Mutations in a minibinder designed against a DnaJ domain-containing protein

The target was a DnaJ domain-containing protein from Prevotellaceae.

Target sequence: MPYEERLQLLSFLADIAKSDGHVCEAEITALKEVAVCMGLSEREVESMLHLQGDSLEAAYQVLEVEPTATNEEIRAAYRKLALKHHPDRVASLGEDIRKAAEKKFQQINNAKERIYQARGIK

Starting binder sequence: SVKKKEKKRKAELLKKIAKRDKKNIKLIEKVIKELREEIKKDDSKDNKRKEKVIKFFERFLRRAERHLKDYEKEIREYLN

In silico complex, binder last:
Amino acid sequence: MPYEERLQLLSFLADIAKSDGHVCEAEITALKEVAVCMGLSEREVESMLHLQGDSLEAAYQVLEVEPTATNEEIRAAYRKLALKHHPDRVASLGEDIRKAAEKKFQQINNAKERIYQARGIK
Amino acid sequence: SVKKKEKKRKAELLKKIAKRDKKNIKLIEKVIKELREEIKKDDSKDNKRKEKVIKFFERFLRRAERHLKDYEKEIREYLN
């Protein structure tokens, strides 16, 4: 199963879990187990469930870097994730896959902007 | 008609969501089938993890199917 389909599936599971208005710790744990079984990270579950607010700590988690990372490491992480999740890479795979990629891409961009503002980059 | 136009737009959105959910439900059913085949072929300790994941997917499918039924009911109400 392609990586993009695995992300779409995880995003769908997260959407259904959120549809009841709140996601309990047991569901978060189960979603993380499913993600790891599919070769995805636990951080992707946290991002999809919107467990990070507008906090700087949540932004570091989205980019998958430590808060102590250098500015160069943050730029590299952003570029890597932005290319990996760019909606154009999956545009031919269907509307649902493209929309899931757009959501992830927007989260990555928002995290980068939050960190850049906090560190005074740009 | 602002009310009628808003109802039509909501019904179209619900149809798109229902179509997406049907595709994803089929994909989950395929993953469950593949996991069950793997358990039959191999009697490893990983099978306990695979069984746990299958049970989670099955509970999740029931929730997704309930939501799909609710979407279809709302669509019918808007068409009437």

All structures and binding effects described here were inferred by computation, and none was observed experimentally.

Step 1 introduced V53→A in the binder's second helix, where valine lay against target V34 and C37. Predicted affinity was much higher, and the variant became the parent. A53 kept the contact with C37, while binder I28 reached target L13 and binder F57 reached target M38. Some contacts were lost, including a salt bridge from binder K52 to target E33. Removing two methyl groups probably let the helix settle more comfortably against the target.

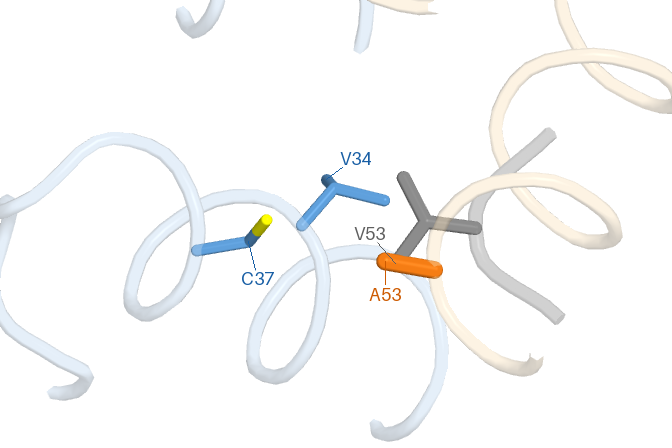
V53→A beside target V34 and C37, with the old side chain in gray, the new one in orange and target residues in blue. Here and below, any dashes link polar atoms that lie close in one sampled model; a bond that most other predictions lack is treated as absent in the text.

Step 2 combined F56→H/F60→I in the second helix. F56 had touched target A30 and E33, and F60 had rested on target L13, A30 and L31. The variant was predicted to bind worse and was dropped. H56 retained A30 and hydrogen-bonded to E33, while I60 touched L13 and I16 but neither A30 nor L31. The new polar contact may not have repaid the loss of a broad ring at position 60, although the two effects were not separated.

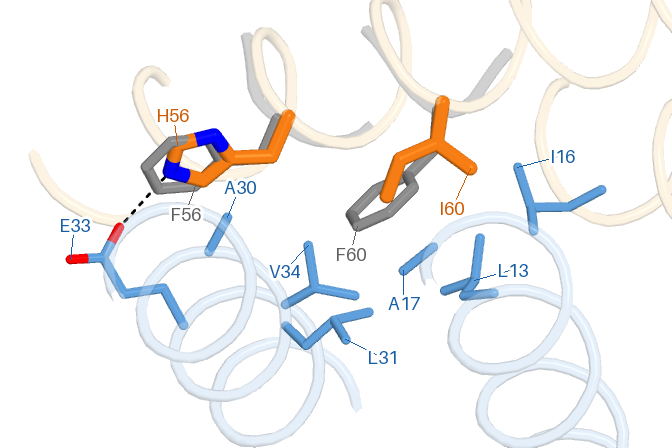
F56→H/F60→I with target L13, I16, A30, L31 and E33.

Step 3 tested D21→T/N24→D/L27→I/F60→Y. In the first helix, D21 had touched target F12, N24 had hydrogen-bonded to target Q8 and contacted L9 and F12, and L27 had met target E5 and L9. F60 lay on target L13, A30 and L31. A large predicted loss followed, and the parent was kept. The complex could not be modelled reliably, so the new contacts were unknown. Burying a tyrosine hydroxyl or placing a charge at position 24 could each have been costly.

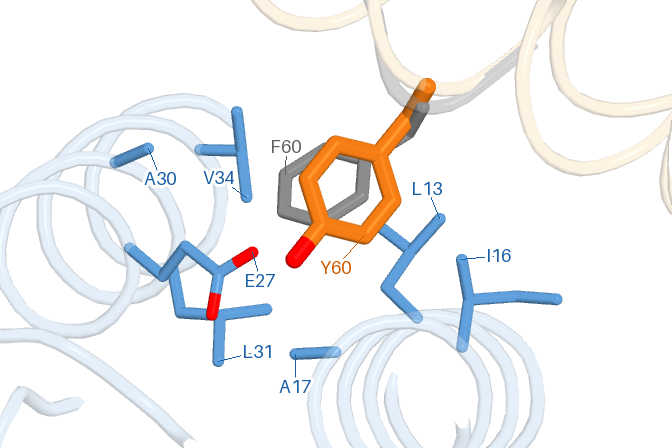
F60→Y laid onto the parent's pose, with target L13, I16, A30 and L31.

Step 4 made L13→I/E72→L, one mutation in each binder helix, at positions with no consistent target contact. Predicted affinity was essentially unchanged, and neither was adopted. The new side chains also stayed clear of the target, which probably explained the indifference.

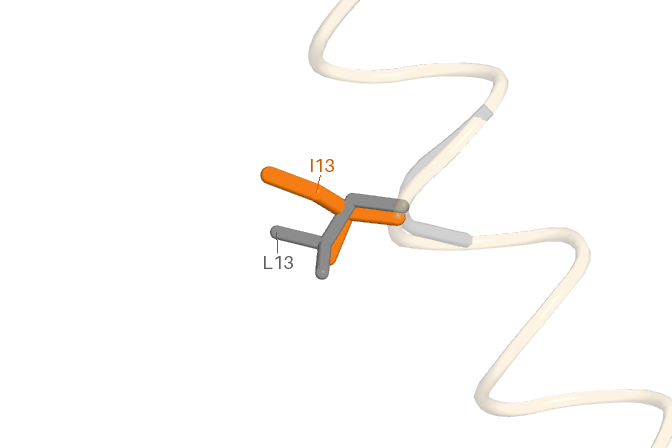
Binder L13→I, with no target residue near enough to be drawn.

Step 5 paired A53→L/F56→L, replacing an alanine that touched target C37 and a ring that touched target A30 and E33. The variant was predicted to bind much worse and was set aside. L53 spread over target E33, V34 and C37, and L56 kept only A30. Binder L35 lost target C37, and binder F57 lost target M38. Together with step 1, this suggested that bulk at position 53 held the helices away from the target, though L56 may have contributed.

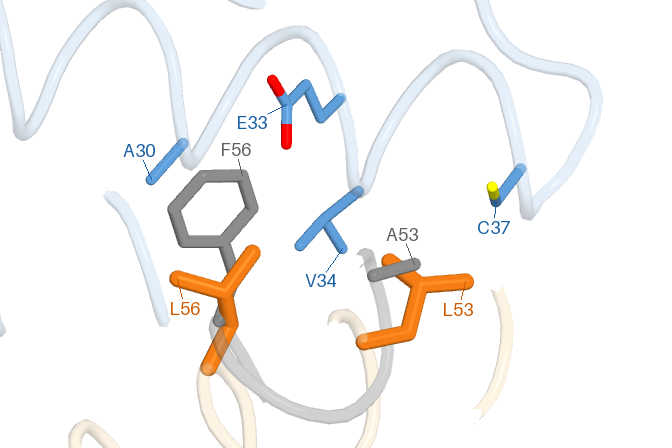
A53→L/F56→L with target A30, E33, V34 and C37.

Step 6 introduced R63→K in the second helix. The arginine had formed salt bridges with target D20 and E27, leaned on target I16 and hydrogen-bonded to its backbone. Predicted binding stayed about level, and the parent was retained. Lysine preserved both salt bridges and the packing on I16 but not the hydrogen bond. A positive charge on a long side chain thus appeared sufficient here.

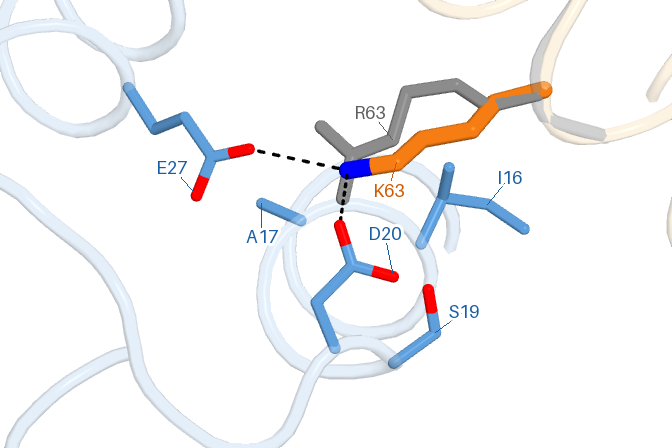
R63→K with target I16, D20 and E27.

Step 7 combined K16→R/K23→E/F56→T/F57→L. The two lysines, in the first helix, had no lasting target contact. F56 had touched target A30 and E33, and F57 had touched target L13, V34 and M38. The result was a predicted gain, and all four were carried forward. T56 sat on A30 and V34, L57 sat on V34, and R16 and E23 remained outside the interface. Binder I28 and V31 picked up target L9, and V31 also reached M38. Replacing two rings may have made room for the first helix, but no single mutation could be credited.

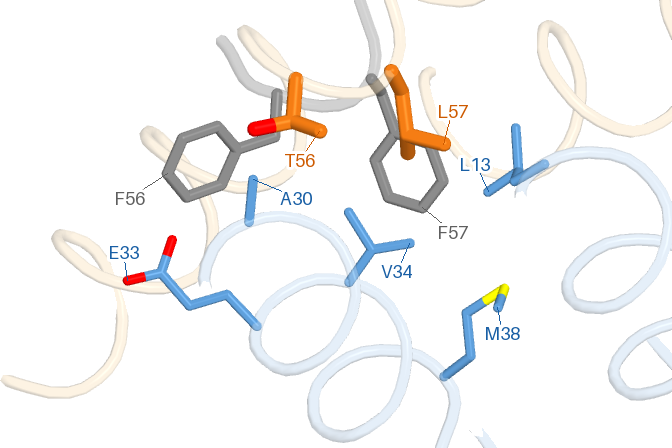
F56→T/F57→L with target L13, A30, E33, V34 and M38.

Step 8 tested D21→T/E51→R. D21 had lain against target F12, whereas E51, in the second helix, had no regular partner on the target. Predicted affinity was higher, and this variant became the parent. T21 still touched F12 and R51 made no stable contact, so the contacts did not explain the gain. Threonine may have suited an aromatic neighbor better than a carboxylate did, and removing two negative charges may have helped near an acidic target surface. T21 had also been present in step 3, which suggested that the predicted loss there arose from the other mutations.

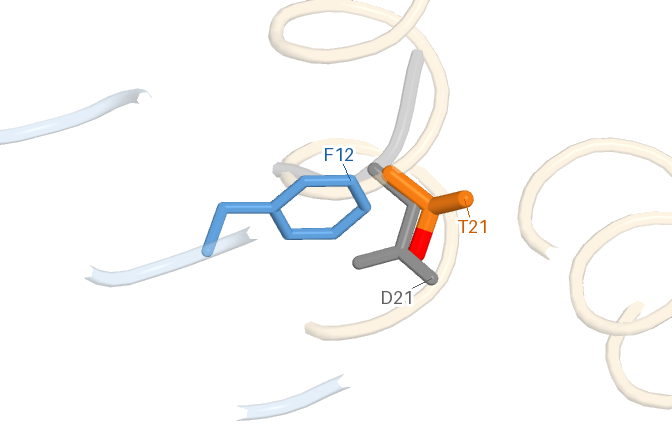
D21→T beside target F12.

Step 9 made T21→L/V31→I in the first helix, where T21 touched target F12 and V31 touched target M1 and M38. The variant was predicted to bind worse and was not kept. L21 remained on F12, I31 exchanged M1 for target L9, and binder I28 moved from L9 to F12. The larger side chains may have disturbed an already close fit.

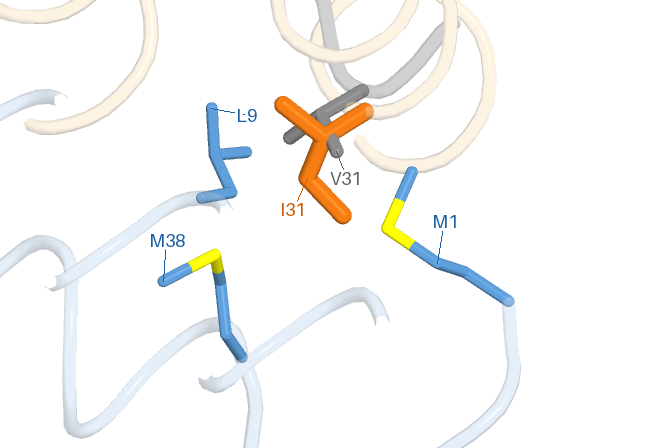
V31→I with target M1, L9 and M38.

Step 10 combined E34→D/K52→R/R59→Q/Y71→F. Binder K52 had rested on target E33, binder E34 and R59 had only grazed target M1 and A30, respectively, and Y71 had no persistent contact. There was no clear predicted change, so the parent stood. R52 added a salt bridge to E33, and the other three new residues had no regular target partner. An ion pair at the edge of the interface, probably exposed to water, seemed to add little.

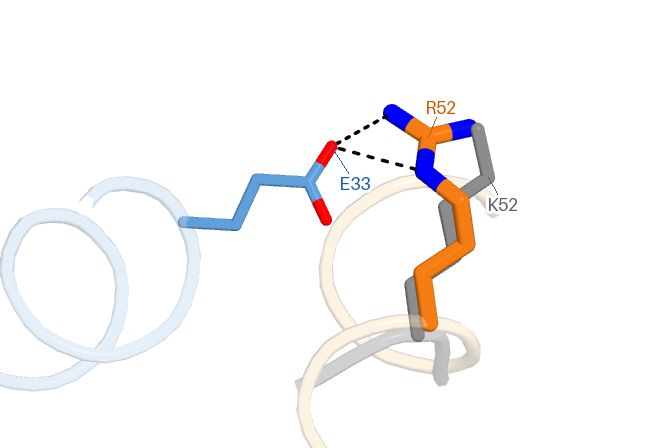
K52→R beside target E33.

Step 11 introduced A53→R/R63→Q. A53 had fitted against target V34 and C37, and R63 had lain on target I16 while pairing with D20 and E27. Predicted affinity was much lower, and the variant was discarded. No dependable pose emerged. Either mutation was a plausible cause, since one put a long, charged side chain where alanine had been favored and the other removed the charge facing the target's acidic pair.

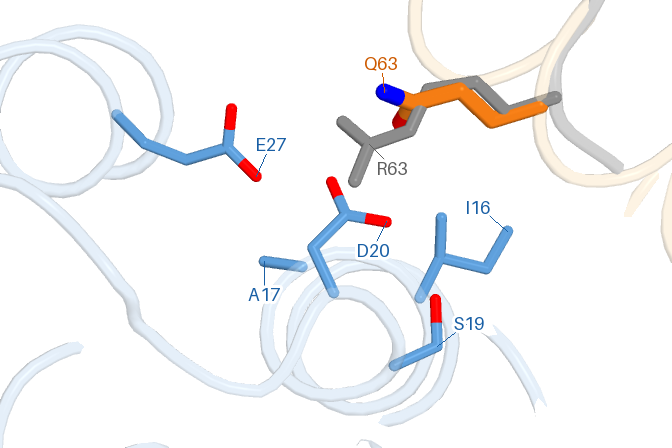
R63→Q laid onto the parent's pose, with target I16, D20 and E27.

Step 12 tested I28→W/V31→I/E34→F/E74→N. I28 had packed against target L9 and L13, and V31 against target M1 and M38. Binder E34 had brushed target M1, and E74 had no consistent contact. The outcome was a large predicted loss, and the parent was kept. W28 contacted target L9, F12, L13, V34 and M38 and hydrogen-bonded to the L9 backbone, while I31 only skimmed L9, and F34 and N74 had no stable partner. The binder shifted, with A53 losing target V34 and C37 and T56 losing V34. Tryptophan probably made its contacts at the cost of displacing the second helix.

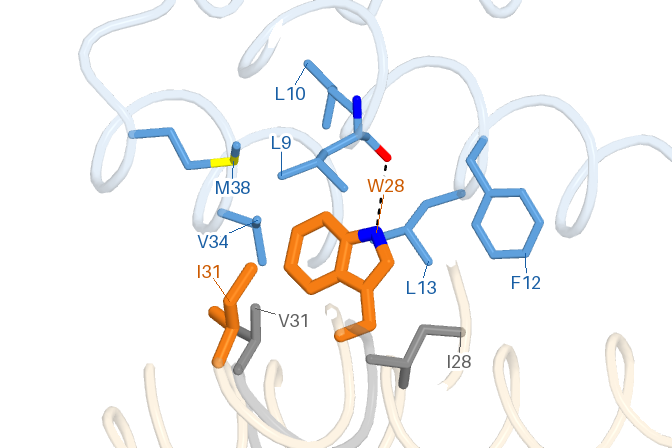
I28→W/V31→I with target L9, F12, L13, V34 and M38.

Step 13 made L13→I alone, at a first-helix position without a lasting target contact. The variant was predicted to bind about as well as the parent and was not adopted. Isoleucine likewise made no such contact, consistent with step 4.

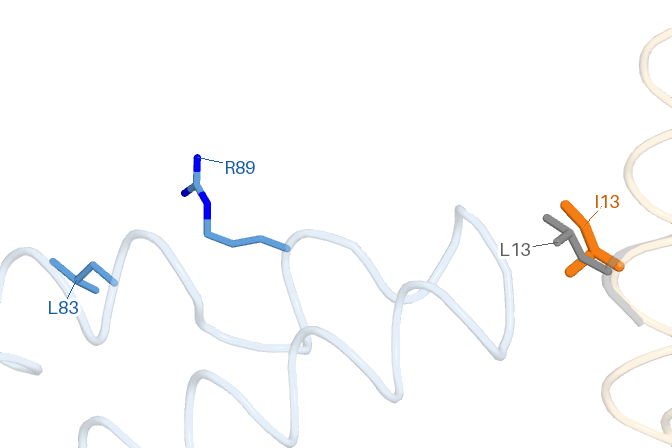
Binder L13→I with target L83 and R89.

Step 14 paired L14→F/E74→N, in the first and second helices, where neither original residue regularly touched the target. Predicted affinity hardly moved, and the parent remained. Both replacements stayed outside the interface, which made N74 an unlikely cause of the predicted loss in step 12.

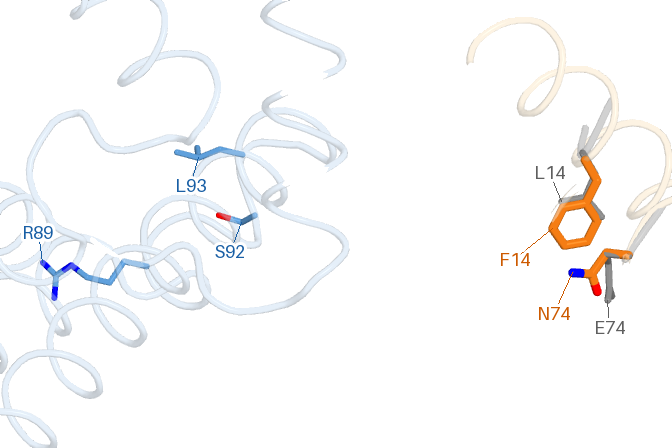
L14→F/E74→N with target R89, S92 and L93.

Step 15 combined L27→V/R49→L/T56→G/R63→H. L27 had touched target L9, R49 target C37, and T56 target A30 and V34, while R63 had bridged to target D20 and E27 and lain on I16. The variant was predicted to bind far worse and was dropped. In a shifted pose, V27 kept L9 and L49 contacted target E33, V36 and C37, but G56 scarcely reached A30, and H63 kept I16 without either salt bridge. Histidine is short and mostly uncharged, and glycine offers little packing and tends to weaken helices, so both probably contributed.

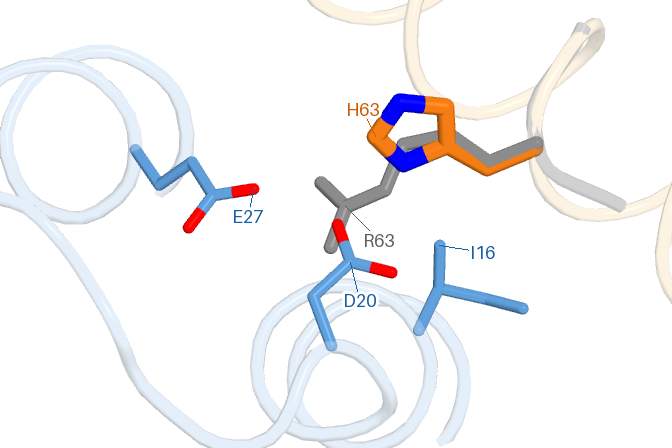
R63→H with target I16, D20 and E27.

Step 16 introduced D70→R in the second helix, where aspartate had no consistent target contact. Predicted binding was little changed, and the mutation was not retained. Arginine found no stable partner either, suggesting that added positive charge did not help at every position.

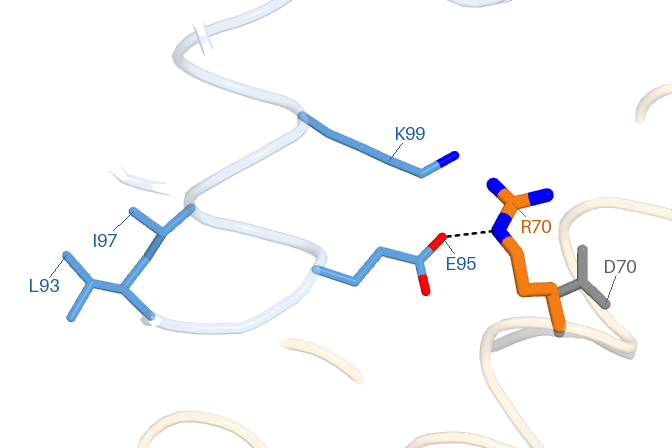
D70→R with target L93, E95, I97 and K99.

Step 17 tested R9→L/A53→I. R9, in the first helix, had no regular target contact, and A53 sat against target V34 and C37. Predicted affinity was lower, and the parent was kept. Binder L9 stayed off the target, and I53 touched only C37. Binder V31 lost target M38, and binder T56 lost target A30. Crowding by isoleucine was the likelier cause, in keeping with the other large residues tried at position 53.

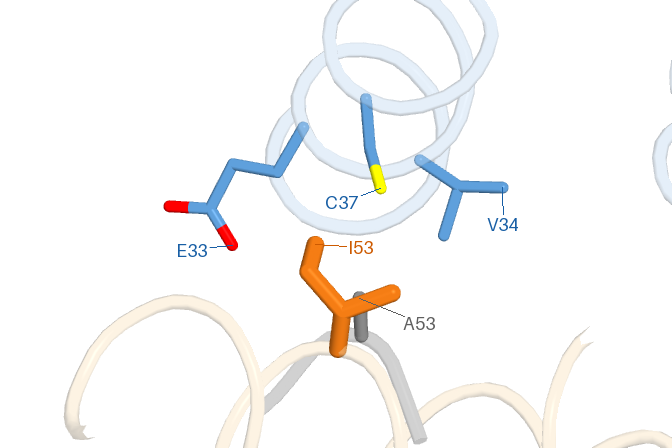
A53→I with target E33, V34 and C37.

The best design came from step 8. It carried K16→R/D21→T/K23→E/E51→R/V53→A/F56→T/F57→L and was predicted to bind much better than the starting binder, with a confidently modelled interface.

Final binder sequence: SVKKKEKKRKAELLKRIAKRTKENIKLIEKVIKELREEIKKDDSKDNKRKRKAIKTLERFLRRAERHLKDYEKEIREYLN

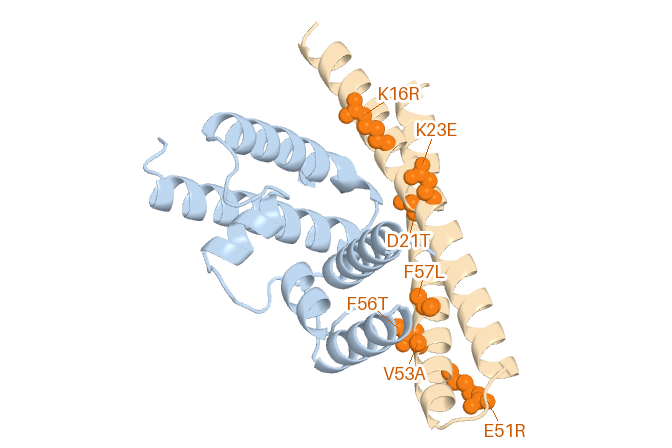
The final complex, with the target in pale blue, the binder in pale orange and the side chains that differ from the start as orange spheres.

Overall, the predictions favored two helices fitted closely over the target's hydrophobic surface, with polar contacts around it. In the first helix, binder L27, I28 and V31 covered target M1, L9, L13 and M38 with medium-sized aliphatic side chains. Binder T21 and N24 lay on target F12, with N24 hydrogen-bonding to target Q8, and binder R20 paired with target D15. In the second helix, binder F60 spanned target L13, I16, A17, E27 and L31, and neither variant that replaced it matched its parent's predicted affinity.

The clearest preference was for alanine at binder position 53, facing target V34 and C37. Threonine at 56 and leucine at 57 were favored as part of a combination, and position 63 was served by either arginine or lysine opposite target D20 and E27. The predictions argued against larger residues at 53 and, on evidence from combined mutations only, against extra bulk at 21, 28 or 31, glycine at 56 and loss of the positive charge at 63. Variants confined to positions outside the interface made little predicted difference, and a side chain that gained contacts while displacing its neighbors was not favored.